The target was a BLUF domain-containing protein from Rhodothermales.

Target sequence: MTDPVEILGHEPDPLHALAYLSTPTVPFSDDAVNDLLLASRTWNAMHAITGKLIVLEDDGEVVRFAQWIEGPRSELDACIRRIVADDRHASIDVRRRGPVEARRFPDWDMAFSHADAVSFEGQSGELTGTPR

Starting nanobody, numbered sequentially along the chain: QVQLQESGGGLVQPGGSLRLSCAASGSVFPYATLGWYRQDPGKGRELVALISKGGNILYAGSVKGRFTISRDNAKNTVYLEMSSLKPEDTAVYYCNADVPISPVDSVDFWGQGTQVTVSS

In silico complex, binder last:
């Protein structure tokens, strides 16, 4: 039997992803960003989540977050609830959500970078997986 | 003991509207992220909408622009206002309260579900 359609009789836990932007509700110092990363990496490692966080800055101030997260659908749903429940950010703008064929950041509980907020508008494809 | 009780389900025609309500105990509601999920027979539960205690909201793409989640903290009640209903919105709808118990863990509470049927 070689037809993958017959496997669909089981409810698989397929890979899903979420890409979003959000706005901090409190100031984020370098230490606060490091604490956020540590907590995210710890939780993600326990739940088979991988991804990337980009802090978007204007004049050295964090003005937005951009994040890609990926993992089994059930674990991603739990991660999404944590993201929504975190009141340190607001105005969550979902840019992509749904099944994906492969992880984009398979070796990273949470990869991390800084970016300039203005320049990022031209580079948001990297986060959403859109080819340049 | 935490109780979540849904109401407002029923039969409507395509294009119609329904308002679902979920009352939660006062010991849970102020701390919870509230949500609505739906389930077709033989499938897993699908997230429809979430609202945090701080007001962060997230919708499934299939319902964005048609459904509105809201919470009334004085009544310990979360609502789902559904408009422009389609046959594919037919499902059992479940209320969920997700309550943190530590910085890294939380506990889910679920209602019994209410049937929404959209058919001509």
């Amino acid at each position: 039997m070689t037809d993958p359609v017959e496997i669909l009789g089981h409810e698989p836990d397929p890979l899903h992803a979420l890409a979003y932007l959000s706005t901090p509700t409190v100031p984020f110092s370098d230490d606060a960003v490091n604490d956020l990363l540590l907590a995210s990496r710890t939780w993600n490692a326990m739940h088979a989540i991988t991804g990337k966080l980009i802090v978007l800055e204007d004049d050295g101030e964090v003005v937005r977050f951009a994040q890609w997260i990926e993992g089994p659908r059930s674990e991603l749903d739990a991660c999404i609830r944590r993201i929504v429940a975190d009141d340190r950010h607001a105005s969550i703008d979902v840019r992509r959500r749904g099944p994906v064929e492969a992880r984009r950041f398979p070796d990273w509980d949470m990869a991390f970078s800084h970016a300039d907020a203005v320049s990022f508008e031209g580079q948001s494809g990297e986060l959403t997986g859109t080819p340049r | 003991q935490v109780q979540l009780q849904e109401s407002g389900g029923g039969l409507v025609q395509p294009g119609g509207s329904l308002r679902l309500s979920c009352a939660a105990s006062g010991s849970v509601f102020p701390y919870a992220t509230l949500g609505w999920y739906r389930q077709d027979p033989g499938k897993g539960r699908e997230l429809v909408a979430l609202i945090s205690k701080g007001g962060n909201i997230l919708y499934a793409g299939s319902v964005k622009g048609r459904f509105t989640i809201s919470r009334d903290n004085a009544k310990n009640t979360v609502y789902l206002e559904m408009s422009s209903l389609k046959p594919e919105d037919t499902a059992v709808y479940y209320c969920n309260a997700d309550v943190p118990i530590s910085p890294v863990d939380s506990v889910d509470f679920w209602g019994q579900g209410t049937q929404v049927t959209v058919s001509s």

All structures described here, and every gain, loss or absence of change in binding, were computational estimates rather than measurements.

## Trial 1: CDR2 position 53

Within the binder, the substitution of K to H at position 53 did not appreciably alter the predicted affinity for the target. The lysine had only grazed D87, in a target loop, whereas the histidine rested against that residue and formed a hydrogen bond with it. A polar contact of this kind may have gained little over the bonds both groups could make with water. The starting sequence remained the best design so far.

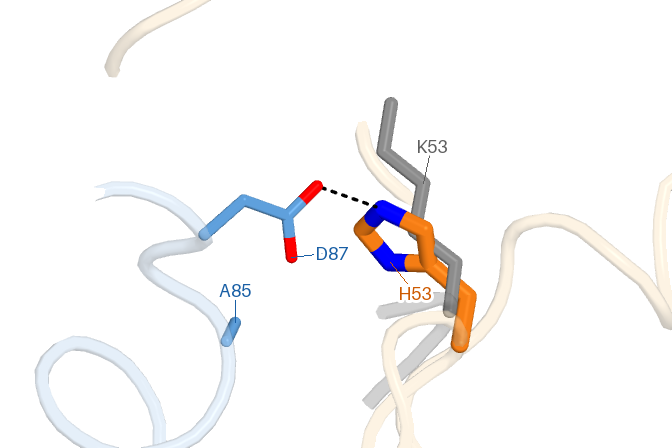
K to H at position 53 beside target A85 and D87, with the old side chain in gray, the new one in orange and the target's residues in blue. These views use one predicted model apiece and draw its polar contacts as dashes; the text counts only contacts that most of the models share.

## Trial 2: CDR2 position 59

The modelled interaction of the variant with Y to F at position 59 kept roughly the strength of the best design so far. Both residues formed a hydrogen bond to target R97 through their backbone. Since that bond did not involve the side chain, the tyrosine hydroxyl was apparently dispensable. Y59 was retained.

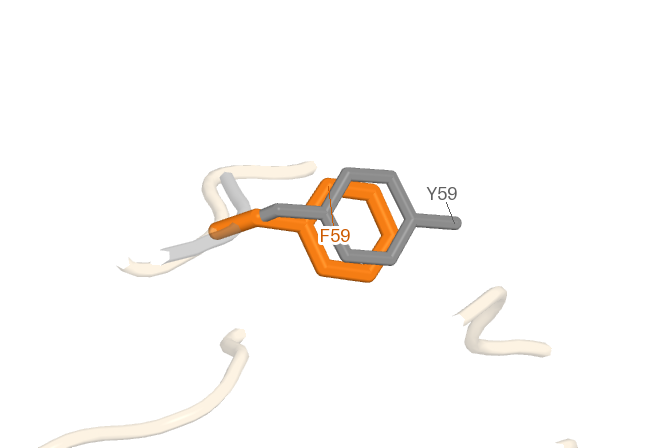
Y to F at position 59, with no target residue near enough to be drawn.

## Trial 3: CDR3 position 100

With P to I at position 100, predicted binding improved. The proline had made no persistent contact with the target, while the isoleucine lay against R82 in a target helix. The binder also shifted its pose. The backbones of its S102 and P103 formed hydrogen bonds to R82, and its L47 came against target R97, although the backbone bond from Y59 to R97 was lost.

Proline restricts the backbone and lacks an amide hydrogen, so its removal may have allowed CDR3 to settle along the helix. The benefit could therefore have come from the rearrangement more than from the new side chain itself. This variant became the best design so far.

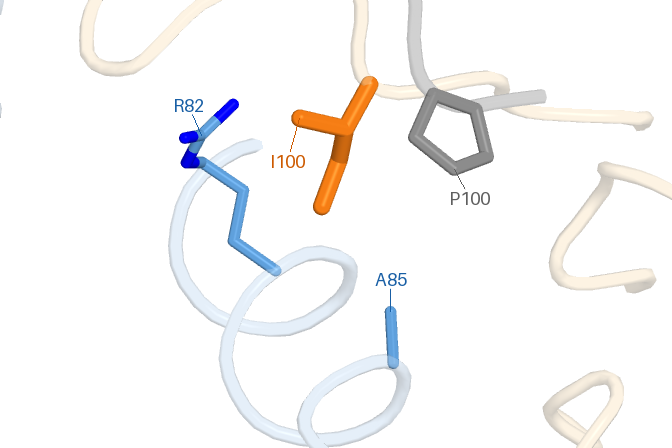
P to I at position 100, with target R82 and A85.

## Trial 4: CDR3 position 102

Computed affinity following the substitution of S to D at position 102 turned out lower. The aspartate kept the backbone hydrogen bond to target R82 but formed no salt bridge with it. Further along the binder loop, V104 left target T42, and both the D105 backbone and S106 lost their hydrogen bonds to R82. A new bond from binder S52 to the backbone of target V84 evidently did not compensate. The added charge, close to the binder's own D105, may have disturbed the shape of the loop, and S102 was kept.

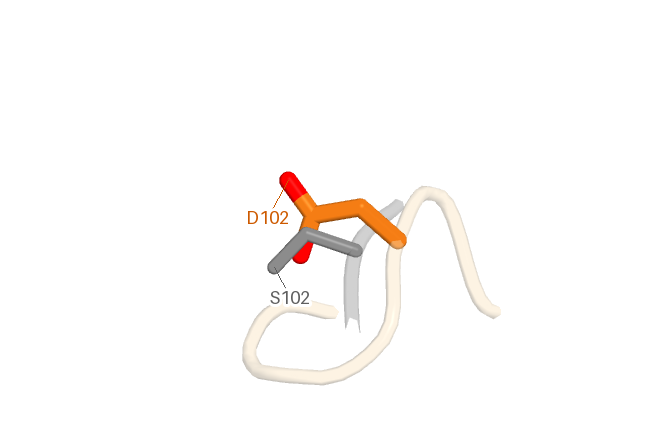
S to D at position 102, with no target residue within drawing range.

## Trial 5: CDR2 position 58

The change from L to Y at position 58 increased the binder's predicted affinity for the target. The leucine had sat on a hydrophobic patch formed by the target's helix residues I80 and V84 and strand residue V94. The tyrosine gave up V84 but still covered I80 and V94, and it added a hydrogen bond to target R97. Its ring probably suited the nonpolar surface, while its hydroxyl could reach the polar edge.

Elsewhere, binder L47 moved from target R97 to D77, and hydrogen bonds were lost from the binder's R45 backbone to target R73 and from its S106 to target R82. Y58 was carried forward alongside I100.

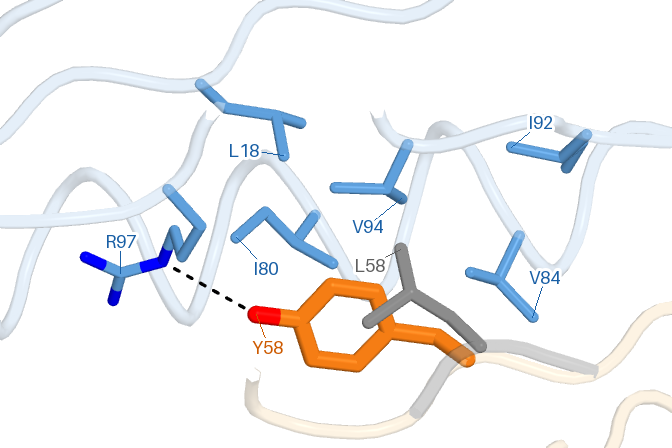
L to Y at position 58, with target L18, I80, V84, I92, V94 and R97.

## Trial 6: CDR2 position 56

The interaction made by the variant with N to L at position 56 was predicted to lose strength against the best design so far. The asparagine had formed hydrogen bonds with the target backbone at V84, D86 and H89, where the helix gives way to a loop, while also touching V84 and I92. Leucine made nonpolar contact with V84, A90 and I92, and binder I100 additionally reached target A85, but the hydrogen bonds disappeared. Covering those backbone groups without giving them a polar partner probably cost more than the extra packing returned. N56 stayed in place.

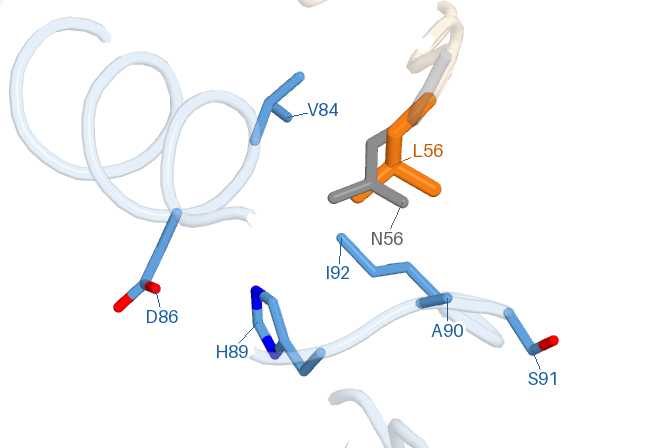
N to L at position 56, with target V84, D86, H89, A90, S91 and I92.

## Trial 7: CDR3 position 106

For S to D at position 106, the modelled result was better binding. The serine had by this stage only brushed target R82, whereas the aspartate formed a salt bridge with the neighbouring R81. Binder N96 replaced Y37 as a hydrogen-bonding partner of R81, and binder I100 gained contact with target A85. The guanidinium group of an arginine can engage several partners at once, which may explain why R81 accommodated a further carboxylate. The best design so far now carried Y58, I100 and D106.

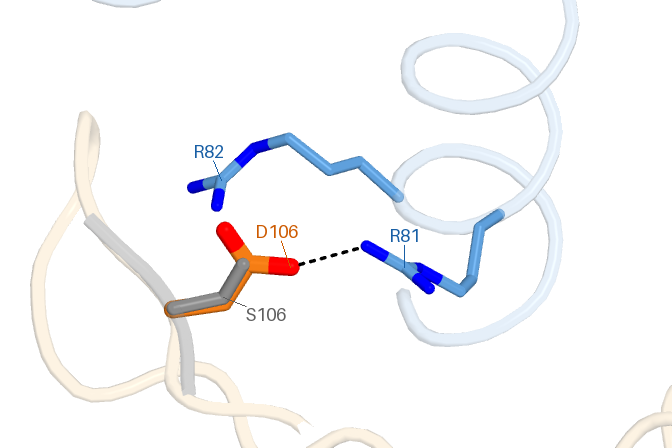
S to D at position 106, with target R81 and R82.

## Trial 8: CDR2 position 56

Predicted affinity after N to K at position 56 was much lower. The lysine preserved the hydrogen bonds to the target backbone at V84, D86 and H89 and the contact with V84, but it no longer touched I92. At a distance, binder D98 and D106 both lost their salt bridges with target R81, while binder Y37 regained its hydrogen bond to that arginine.

The long, charged side chain may have seated the binder differently and so disrupted the network around R81. Together with the leucine result, this suggested that the site required both hydrogen bonding and a compact fit. The substitution was discarded.

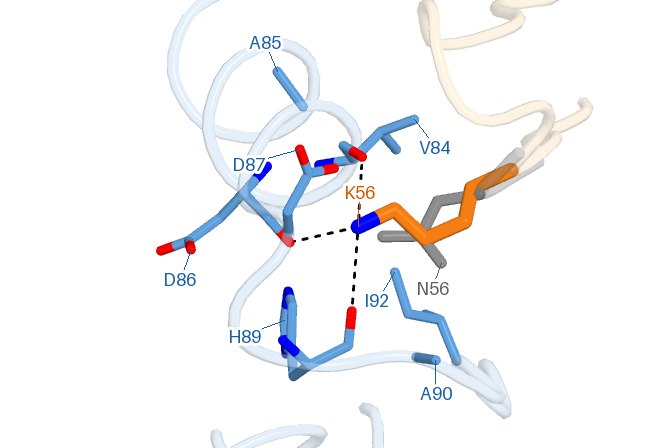
N to K at position 56, with target V84, A85, D86, D87, H89, A90 and I92.

## Trial 9: CDR3 position 108

Substituting D to E at position 108 left the computed affinity essentially unaltered. The aspartate had both lain against target R81 and formed a salt bridge with it, and the glutamate kept only the salt bridge. Binder Y37 took over from N96 in hydrogen bonding to R81. The charge pairing appeared to tolerate the longer side chain without benefiting from it, and D108 was retained.

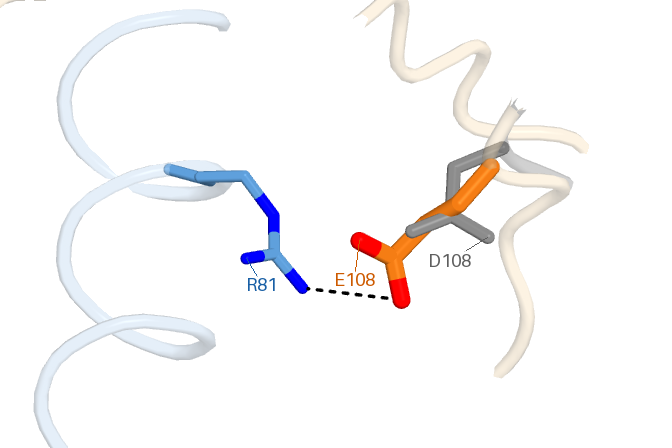
D to E at position 108, with target R81.

## Trial 10: CDR3 position 106

The variant with D to I at position 106 lost a great deal of predicted binding strength against the best design so far. The salt bridge to target R81 vanished, and the isoleucine made only glancing contact with R82. Binder N96 also lost its hydrogen bond to R81, the S102 backbone lost its bond to R82, and V104 left target T42. A branched hydrocarbon offered the arginines no charge partner and seemed to loosen the surrounding loop. Of the residues examined here, aspartate remained the favored one and was kept.

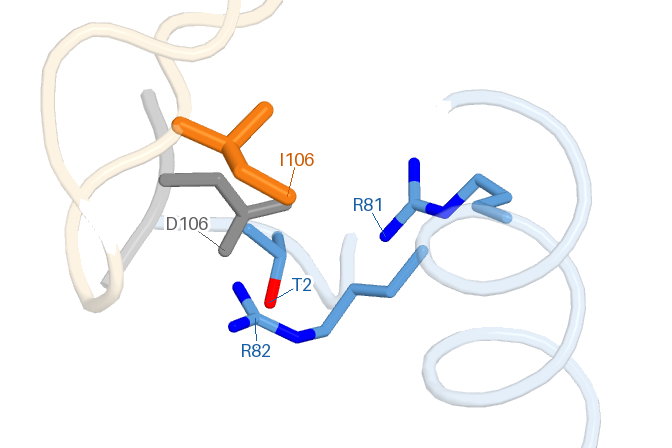
D to I at position 106, with target T2, R81 and R82.

## Trial 11: CDR2 position 58

With Y to Q at position 58, predicted binding deteriorated sharply. The tyrosine had covered target I80 and V94 and bonded to R97, but the glutamine variant could not be placed reliably on the target, so its contacts remained unknown. Since both leucine and tyrosine had supported a complex, a plausible inference was that this position needed a substantial hydrophobic surface, which glutamine lacks. Y58 was preserved.

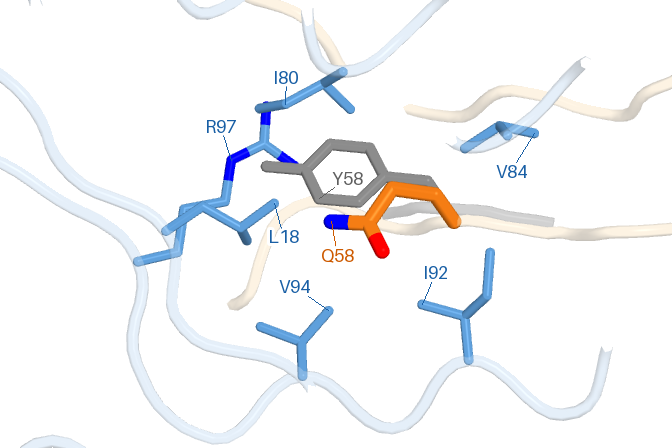
Y to Q at position 58, with target L18, I80, V84, I92, V94 and R97.

## Trial 12: CDR3 position 100

Modelled affinity following I to V at position 100 turned out about the same. The isoleucine had rested on target R82 and A85, which the shorter valine scarcely reached. That this cost so little suggested that the earlier gain at this position owed more to removing proline than to close packing. I100 remained in the best design so far.

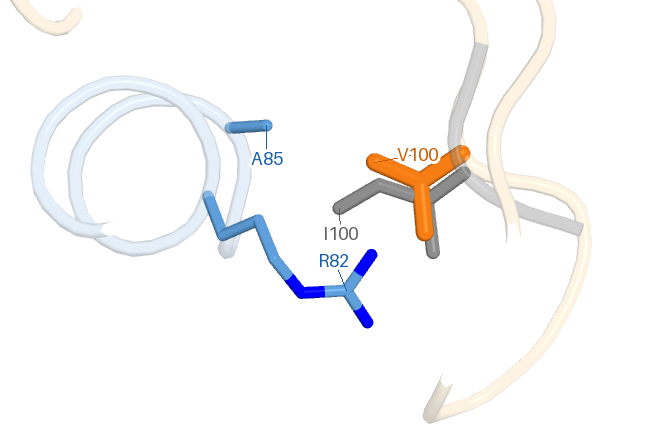
I to V at position 100, with target R82 and A85.

## Trial 13: CDR1 position 33

Within the binder, T to M at position 33 greatly decreased the predicted affinity. The threonine had made only marginal contact with target R81, V84 and A85, whereas the methionine pressed against each of them. Binder Y58 gained contact with V84, and Y37 replaced N96 as a partner of R81, an exchange that had been harmless in trial 9. These contacts did not explain the loss, although a larger side chain may have crowded the centre of the interface. T33 was kept.

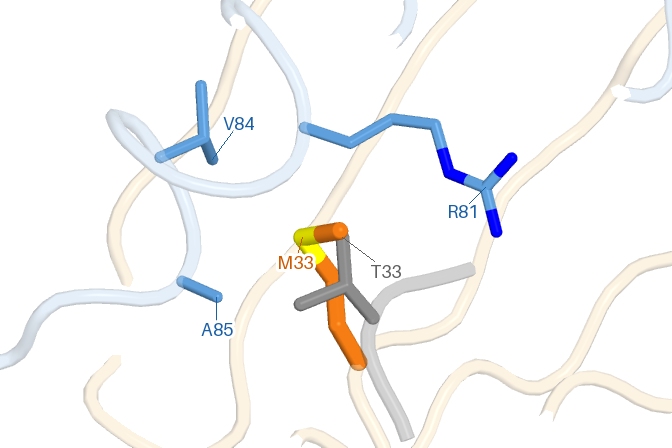
T to M at position 33, with target R81, V84 and A85.

## Trial 14: CDR3 position 105

The interaction of the variant with D to G at position 105 was computed to be about as strong as that of the best design so far. The aspartate had only skimmed target R82, and the glycine formed a backbone hydrogen bond to it. Unlike its neighbour D106, this aspartate had no salt bridge to lose, which probably accounted for the tolerance. The substitution was not adopted.

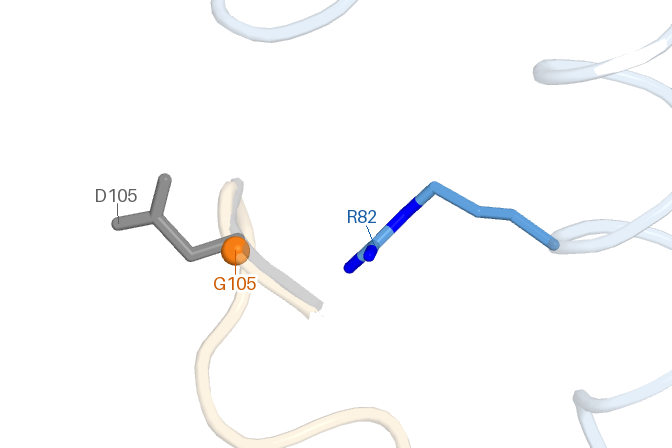
D to G at position 105, with target R82.

## Trial 15: CDR2 position 56

When N to L at position 56 was introduced into the design that now contained D106, predicted binding deteriorated. As before, leucine lay against target V84, A90 and I92 but could not reproduce the hydrogen bonds to the backbone of V84, D86 and H89. Binder Y58 gained contact with V84, without rescuing the variant. The same result in both backgrounds strengthened the inference that this site needed a polar partner, and N56 was again retained.

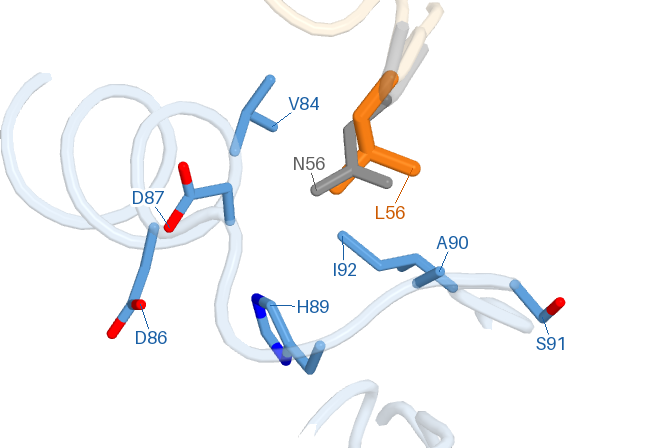
N to L at position 56, with target V84, D86, D87, H89, A90, S91 and I92.

## Trial 16: CDR2 position 52

Predicted affinity following S to T at position 52 was far lower. The serine had touched target V84, and the threonine reached A85 as well, while binder Y58 also gained contact with V84. However, binder N56 lost its contacts with target V84 and I92 and its hydrogen bond to the D86 backbone. The additional methyl group seemed to have displaced the asparagine from its site, so that a small enlargement carried a large cost. S52 was kept.

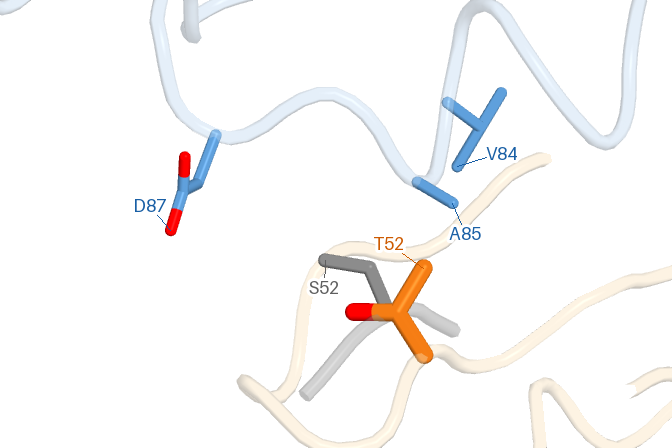
S to T at position 52, with target V84, A85 and D87.

## The final design and the target's preferences

The best design overall came from trial 7 and combined P to I at position 100, L to Y at position 58 and S to D at position 106. It was predicted to bind far better than the starting nanobody, and its interface was modelled with confidence.

Final sequence: QVQLQESGGGLVQPGGSLRLSCAASGSVFPYATLGWYRQDPGKGRELVALISKGGNIYYAGSVKGRFTISRDNAKNTVYLEMSSLKPEDTAVYYCNADVIISPVDDVDFWGQGTQVTVSS

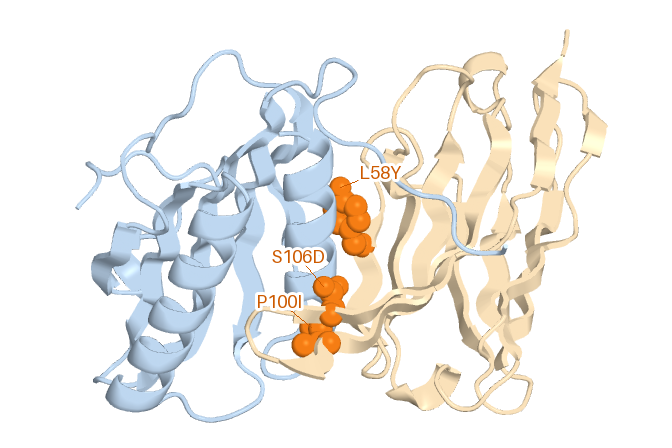
The whole final complex, with the target in pale blue, the binder in pale orange and the side chains that differ from the start as orange spheres.

The predictions favored a binder that met the target's helical arginines with charge and hydrogen bonds. Target R81 was surrounded by binder D98, D106 and D108, together with N96. An acidic side chain was preferred at position 106, and either aspartate or glutamate served at 108. Target R82 was held by the backbone of binder S102 and P103, in a loop that fared better with isoleucine than proline at 100 and accepted valine there. Binder V104 on target T42, and framework residues R45 and L47 on target R73, D77 and I80, extended the interface, although these binder positions were not varied.

On the hydrophobic patch of target I80, V84 and V94, the predictions favored nonpolar cover from binder L50 and position 58, where tyrosine could also bond to target R97. At the end of the helix they favored a compact, polar asparagine at binder position 56 to satisfy the target backbone. They argued against larger side chains at binder positions 33 and 52, leucine or lysine at 56, glutamine at 58, aspartate at 102 and isoleucine at 106. Additional contact was not enough in itself, particularly when it came at the expense of the polar networks around binder N56 and target R81.